Designing a minibinder against YjbR

The target is the YjbR protein from Acidobacteriaceae.

Target sequence: MKKTFETTPSPDLFRKLALALPEAIESSHMGAPDFRIHDRIFATLAYGEKGLGTLKLTPEQQAGVLADAPELFTPAPGGWGRMGMTLVRLDAPEAVLAGALSTAFHHVLSKQTAKKRVSTTKAPRSRLQ

Starting binder sequence: MSLAELLTTTDISSVEEAERRLRELRRVRREYRRLRHKSRAAATISVLLFFIIRQVIFIKEQLSQ

Predicted complex (target, then binder):
Amino acid sequence: MKKTFETTPSPDLFRKLALALPEAIESSHMGAPDFRIHDRIFATLAYGEKGLGTLKLTPEQQAGVLADAPELFTPAPGGWGRMGMTLVRLDAPEAVLAGALSTAFHHVLSKQTAKKRVSTTKAPRSRLQ
Amino acid sequence: MSLAELLTTTDISSVEEAERRLRELRRVRREYRRLRHKSRAAATISVLLFFIIRQVIFIKEQLSQ
């Protein structure tokens, strides 16, 4: 991935697209914005000052984007990258940012849906005892 | 199907439609992925198709439930 910028890309498009996802909220982690669905992070701007957005992908999803567009994506450093955390250029085409954010969102939401299904099974219990 | 049609998912309303769409998407993505070193447009389209595949998989899972 080429990381050299003439000017650092704005995070505004990445933020806008993250917050357009249903029920997504902005919070913060270690002094940088993050984006959450049901209190679980799917994306961050931890590397925003370097012109990069951060995406919580699976290793399989990461391998897919690296295979297709290595100019736009790179693994996050260290063990985070090995677990699937992936960086994207903030100046990537809007459709690429939207697709990447949606992929991360649905990955995290998919785990939430499985967890909610278990919780819903427990939740109907009456408190009238 | 045209590329523009493959990049939309609003018309997928059954598991069978999703499965047909996934087969076509994977075929076309392989073609663009093979050309990715030839042009940035091919690489961009390849990764967009990858994302649409992920979206269609999710839609299929929702329709199956």

All structures and effects on binding described here are computed predictions, not measurements.

The first design carries the mutation A43G in the binder's third helix, where the alanine only grazes target residues D68 and A69. Predicted binding is improved, and this design becomes the parent sequence, on which further mutations are made. The glycine still brushes D68. In the binder's second helix, R29 gains a hydrogen bond to the backbone of target G64 and R33 settles against target A67, while in the third, F51 loses touch with target F73. Removing the methyl group may let the helices seat a little differently.

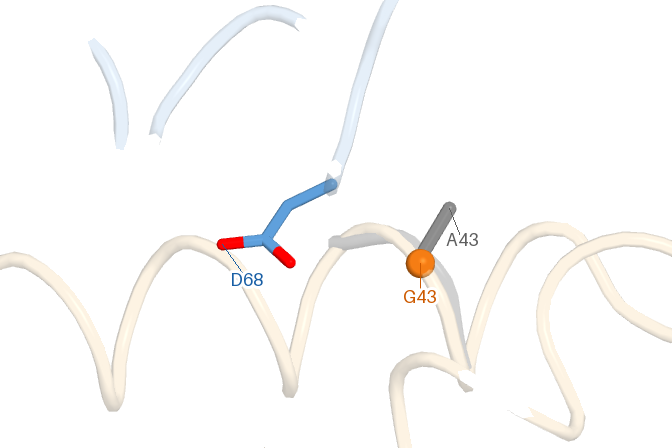
A43G beside target D68, with the old side chain in gray, the new one in orange and target residues in blue. Each close-up shows one of several predicted models, with close polar atoms joined by dashes; the text counts only contacts that most of the models share.

R36H replaces a second-helix arginine that hydrogen bonds to the backbone of target A67 and lies against D68. Predicted binding is greatly reduced. The histidine hardly reaches either residue, and binder R29 loses its bond to target G64, although binder R33 gains a salt bridge with target D68. Histidine is probably too short to stand in for arginine here.

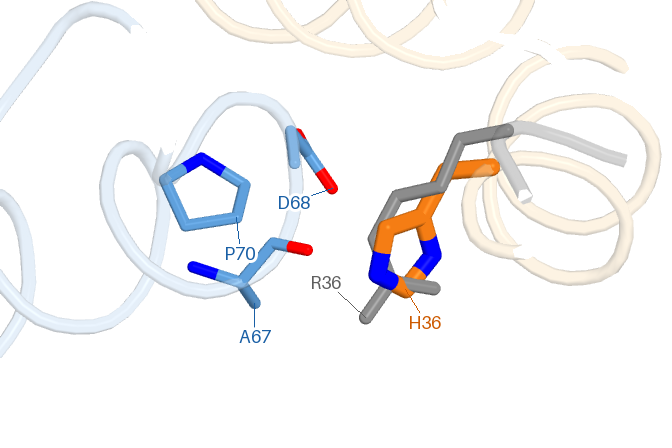
R36H with target residues A67, D68 and P70.

Near the end of the binder's third helix, E61I changes a glutamate that has no lasting contact with the target. The design is inferior to the parent sequence by the score. Isoleucine makes no lasting contact either, and although the binder shifts on the target, the contacts do not explain the loss.

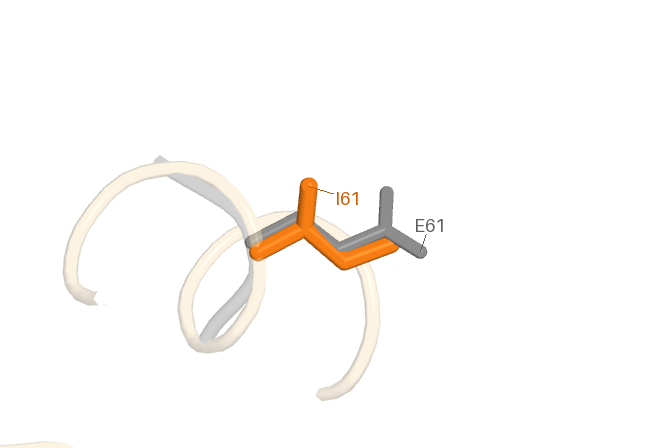
E61I, with the old binder laid onto the new pose and no target residue near enough to draw.

Binder S46, in the third helix, sits against target D68 and hydrogen bonds to it. Mutating it to tyrosine, S46Y, sharply reduces predicted binding. The binder can no longer be placed reliably on the target, plausibly because the large ring does not fit where a serine sits so close to D68.

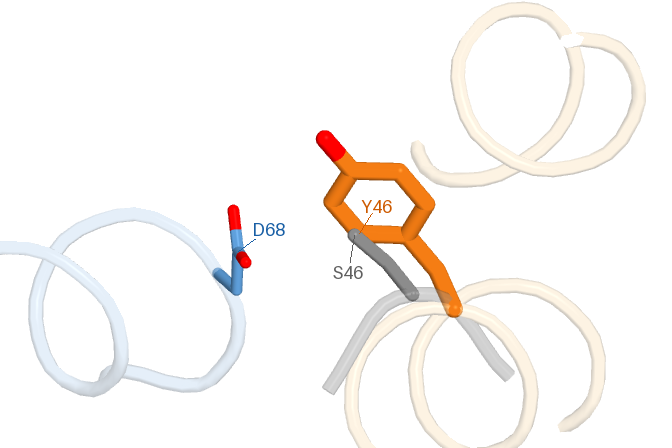
S46Y next to target D68.

F51V changes the phenylalanine in the middle of the third helix, whose ring rests on target V65, V96, G99 and A100. By the score, this design is far inferior, and no dependable binding pose emerges. The small glycine and alanine on the target likely leave a hydrophobic hollow that a phenyl ring fills and a short, branched valine cannot.

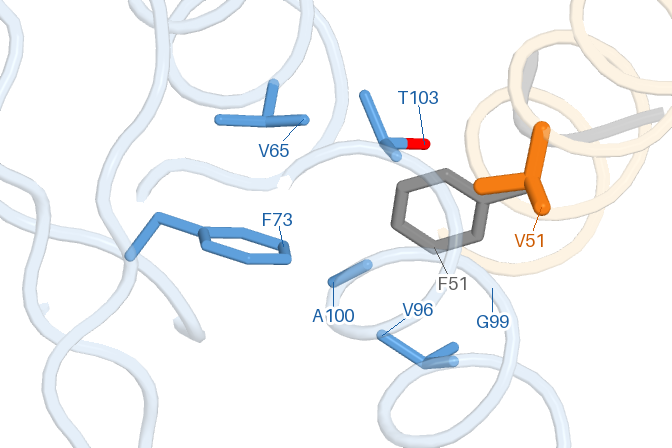
F51V among target V65, F73, V96, G99, A100 and T103.

One helical turn earlier, V47E replaces a valine that nestles against target V65, D68 and A69. Predicted binding falls steeply, and the binder's position becomes uncertain. Glutamate is longer than valine and may not fit, and it would also bring a negative charge into a largely nonpolar spot beside the target's acidic D68.

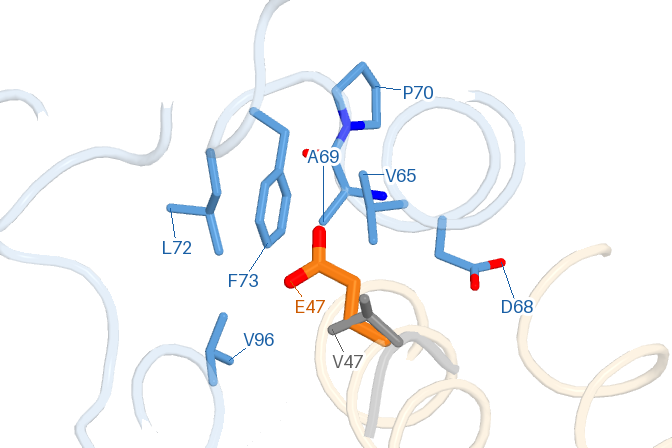
V47E laid onto the parent's pose, with target V65, D68, A69, P70, L72, F73 and V96.

The next design pairs R29L with F51W. Binder R29 bonds to the backbone of target G64 and forms a salt bridge with D68, while binder F51 covers target V65, V96, G99 and A100. The pair is far inferior to the parent sequence by the score, with no well-defined complex. Leucine cannot make the arginine's polar contacts, and tryptophan may be too large for the hollow, but the effects cannot be separated.

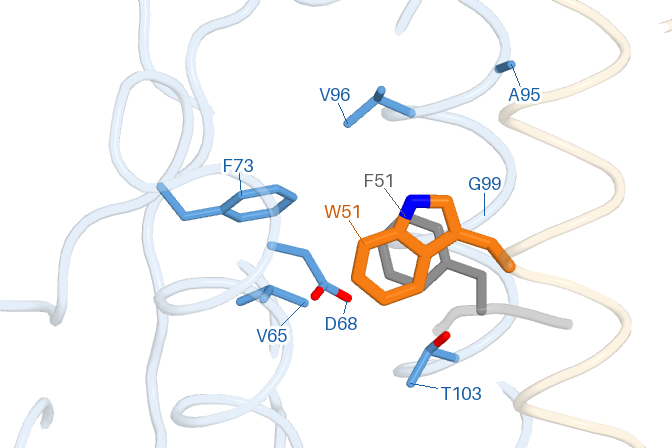
F51W with target V65, D68, F73, A95, V96, G99 and T103.

T44I and I52K come together in the third helix. The threonine only skims target V96, and the old isoleucine has no steady partner on the target. Predicted binding is improved, and both mutations join the parent sequence. The binder's new I44 rests against target V96, while its K52 stays out of the interface. A better hydrophobic match at position 44 is a plausible reason, though lysine may also suit an exposed position, and neither mutation is tested alone.

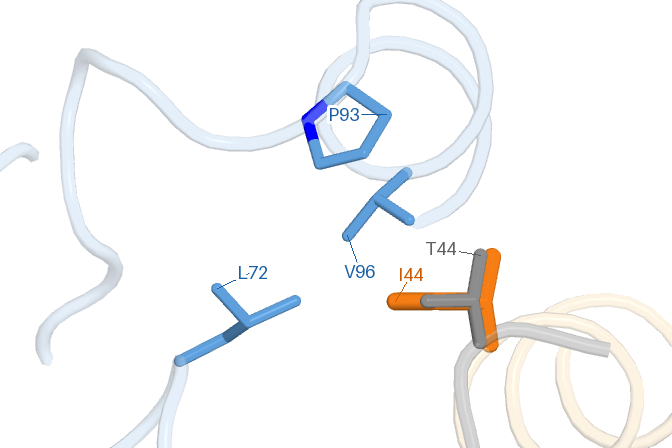
T44I near target L72, P93 and V96.

F50T removes a third-helix ring that lies across target Q61, G64 and V65. Predicted binding is essentially unchanged, and the parent sequence is kept. The threonine makes no lasting contact, and the binder adopts a different pose. That rearrangement may compensate for the missing ring, so the ring could still matter in the original pose.

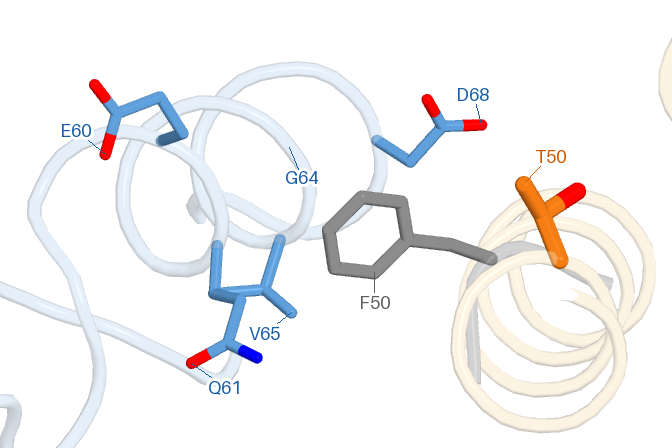
F50T with target E60, Q61, G64, V65 and D68.

F51P puts proline in place of the ring that covers target V65, V96, G99 and A100. The result is a large reduction in predicted binding, with no reliable placement of the binder. Proline probably leaves the hollow unfilled, and since it lacks a backbone amide hydrogen, it may distort the helix too.

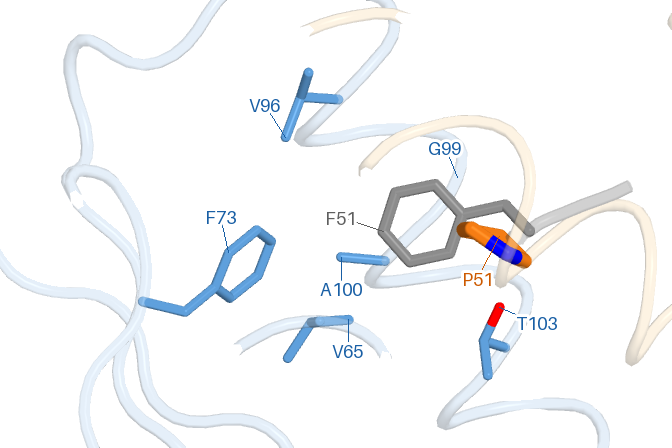
F51P laid onto the parent's pose, with target V65, F73, V96, G99, A100 and T103.

V47M swaps the valine that touches target V65, D68 and A69 for a longer hydrophobic residue. This design is far inferior by the score. Methionine keeps those neighbors, reaches target F73 and V96, and adds a backbone hydrogen bond to D68. However, the binder's second helix loosens: R29 loses its bond to target G64, R33 leaves target A67, and R36 no longer lies against target D68. Extra length at position 47 may push that helix out of place, costing more than the new contacts bring.

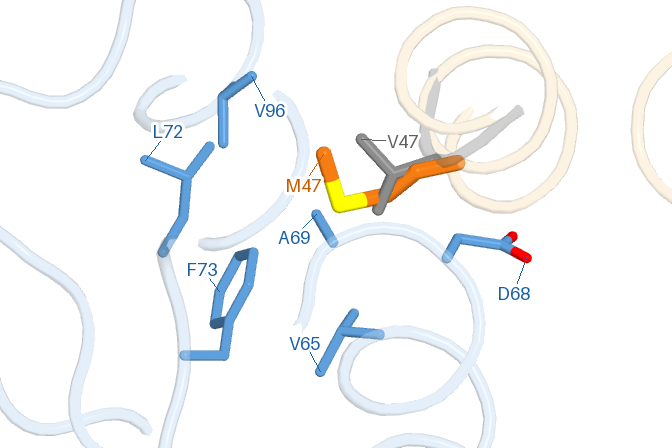
V47M among target V65, D68, A69, L72, F73 and V96.

Further along the third helix, R54N replaces an arginine that leans on target Q61 and T103. The design is superior by the score and becomes the parent sequence. Asparagine keeps the contact with T103 and forms a hydrogen bond to Q61. A short, neutral amide seems to match these uncharged polar residues better than a long, flexible, charged side chain.

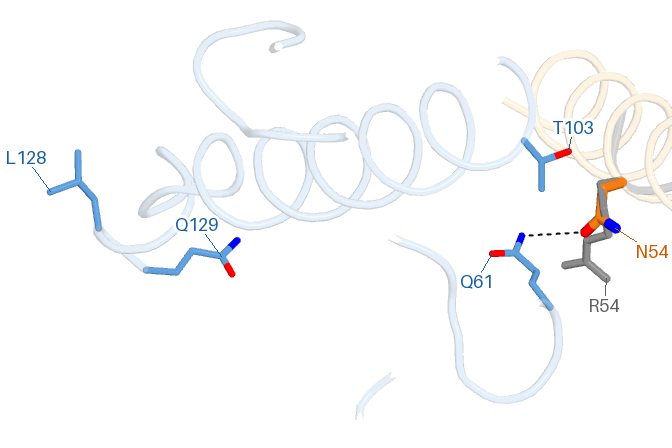
R54N with target Q61, T103, L128 and Q129.

F51P is next combined with S64A. The phenylalanine still sits on target V65, V96, G99 and A100, whereas the serine, at the binder's C-terminal end, has no regular target contact. Predicted binding is strongly reduced, and no trustworthy pose is found. The proline did the same on its own, so it is likely enough to explain the result.

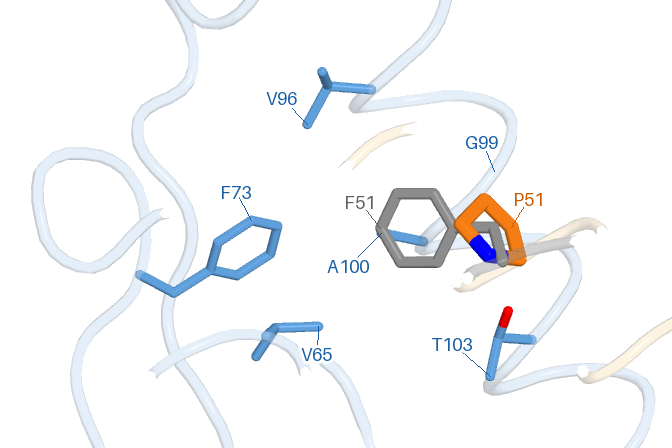
F51P from the double mutant, overlaid on the parent's pose with target V65, F73, V96, G99, A100 and T103.

Q55D alters a third-helix glutamine that does not consistently touch the target. Predicted binding stays about level, so the mutation is not carried forward. The aspartate hydrogen bonds to target S102, and binder R36 gains contact with target A67. The cost of taking a charged group partly out of water may cancel the benefit of the new bond.

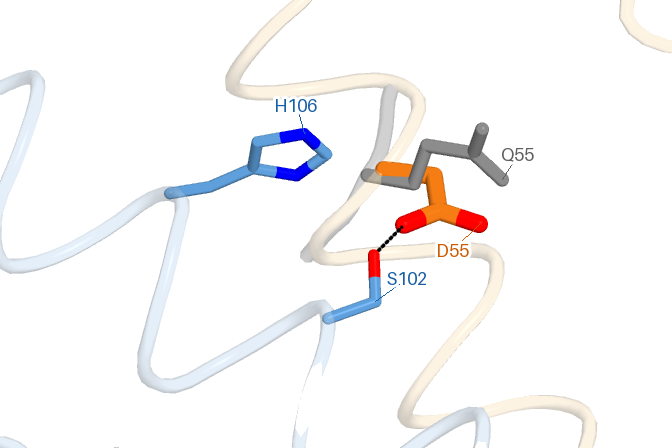
Q55D beside target S102 and H106.

F58W enlarges a ring late in the third helix that meets target H106, L109 and S110. The design is on a par with the parent sequence, which is retained. Tryptophan keeps only the contact with H106, suggesting that contact with L109 and S110 contributes little or that the larger ring makes up for it.

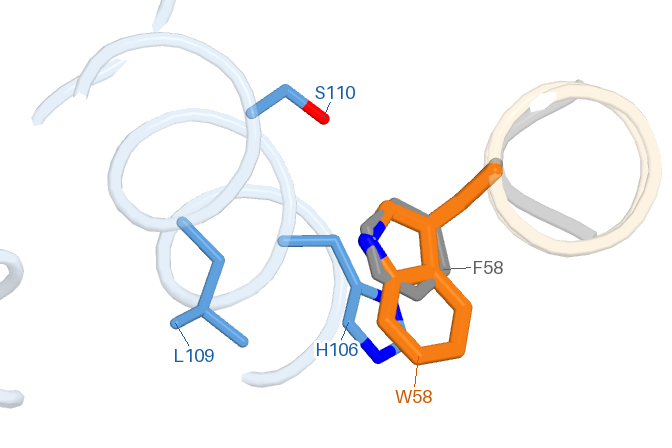
F58W with target H106, L109 and S110.

Another design combines G43A with F51P, restoring alanine where glycine brushes target D68 and replacing the ring over target V65, V96, G99 and A100. By the score it is far inferior, and the complex is poorly defined. Undoing the earlier glycine mutation may contribute, but the proline probably dominates, given its effect alone.

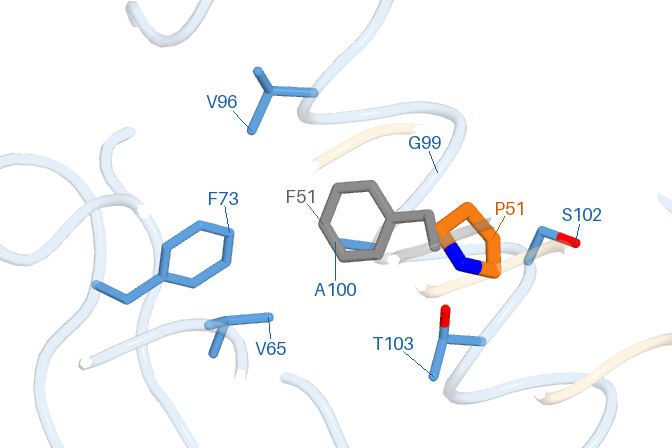
F51P with target V65, F73, V96, G99, A100, S102 and T103.

S46G removes the serine side chain that touches and hydrogen bonds to target D68. There is no appreciable change in predicted binding, and the parent sequence keeps its serine. Glycine only grazes D68, while binder R40 gains contact with target E71 and binder I44 loses target V96. The hydrogen bond appears dispensable, which supports bulk as the reason tyrosine fares poorly here.

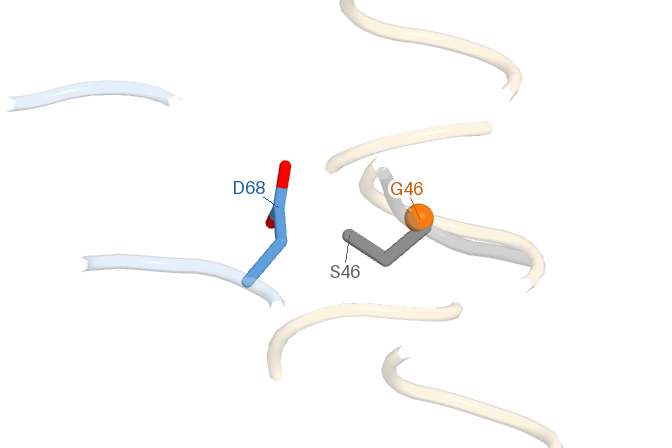
S46G next to target D68.

F58N and E61N place asparagines toward the end of the third helix, where the phenylalanine meets target H106, L109 and S110 and the glutamate now just reaches S110. Predicted binding is about the same, and neither mutation is kept. Binder N58 only skims target H106, binder N61 has no lasting contact, and binder I44 trades target V96 for P93. This end of the interface seems to contribute little.

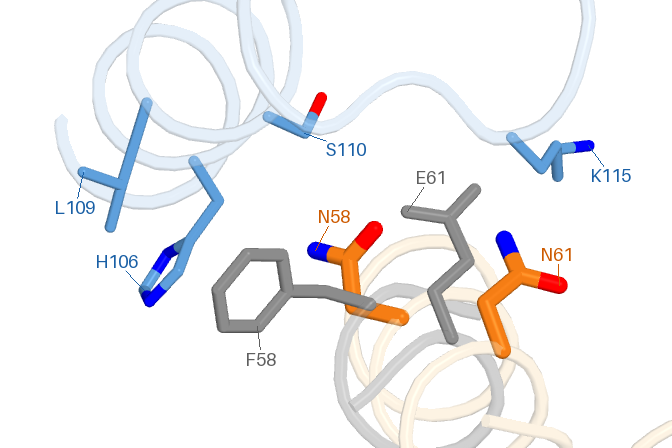
F58N and E61N with target H106, L109, S110 and K115.

R40L and L48G change an arginine at the start of the third helix, in faint contact with target E71, and a leucine that rests on target A95 and V96. Together they leave predicted binding roughly unchanged, so the parent sequence stands. Binder L40 lies against target E71, binder G48 makes no steady contact, and binder R36 gains contact with target A67. These gains may offset the missing leucine, or neither position may matter much.

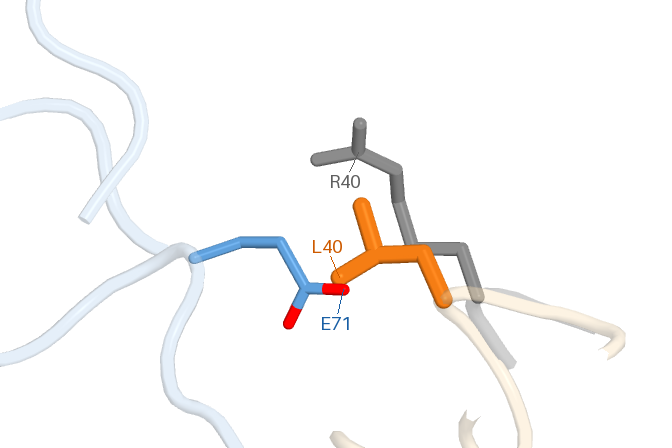
R40L beside target E71.

The best design overall is the parent sequence carrying A43G, T44I, I52K and R54N. Its predicted binding is greatly improved over the start, and its interface is modelled with confidence.

Final binder sequence: MSLAELLTTTDISSVEEAERRLRELRRVRREYRRLRHKSRAAGIISVLLFFKINQVIFIKEQLSQ

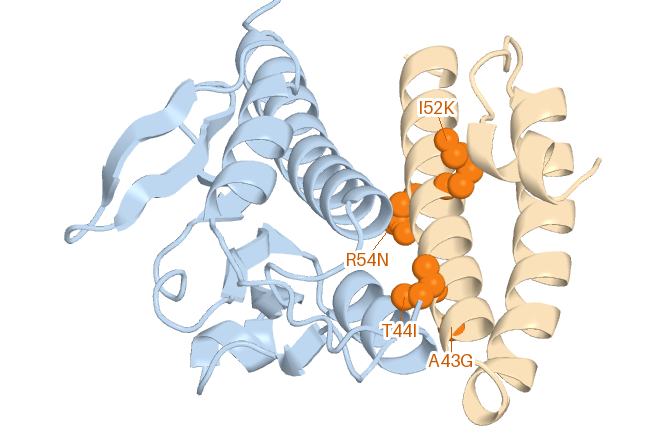
The final complex, with the target in pale blue, the binder in pale orange and side chains that differ from the start as orange spheres.

Against this target, the predictions favor a closely fitted hydrophobic center: phenylalanine at binder position 51, over target V65, V96, G99 and A100, and a compact valine at binder position 47, against target V65, D68 and A69. Alongside it, they favor a long arginine at binder position 36 to reach target A67 and D68. Binder R29 and R33 engage the same target helix, though neither is tested alone. Small residues suit the positions close to target D68, with glycine at 43 and serine or glycine at 46. A short amide at 54 suits target Q61, and isoleucine at 44, facing target V96, is favored at least when paired with lysine at 52.

The predictions are more tolerant at binder positions 55 and 58, at 40 and 48 when changed together, and at 50, though there with a different pose. They disfavor valine or proline at 51, tryptophan there combined with leucine at 29, longer or acidic side chains at 47, a bulky ring at 46, histidine at 36 and, for reasons the contacts do not reveal, isoleucine at 61.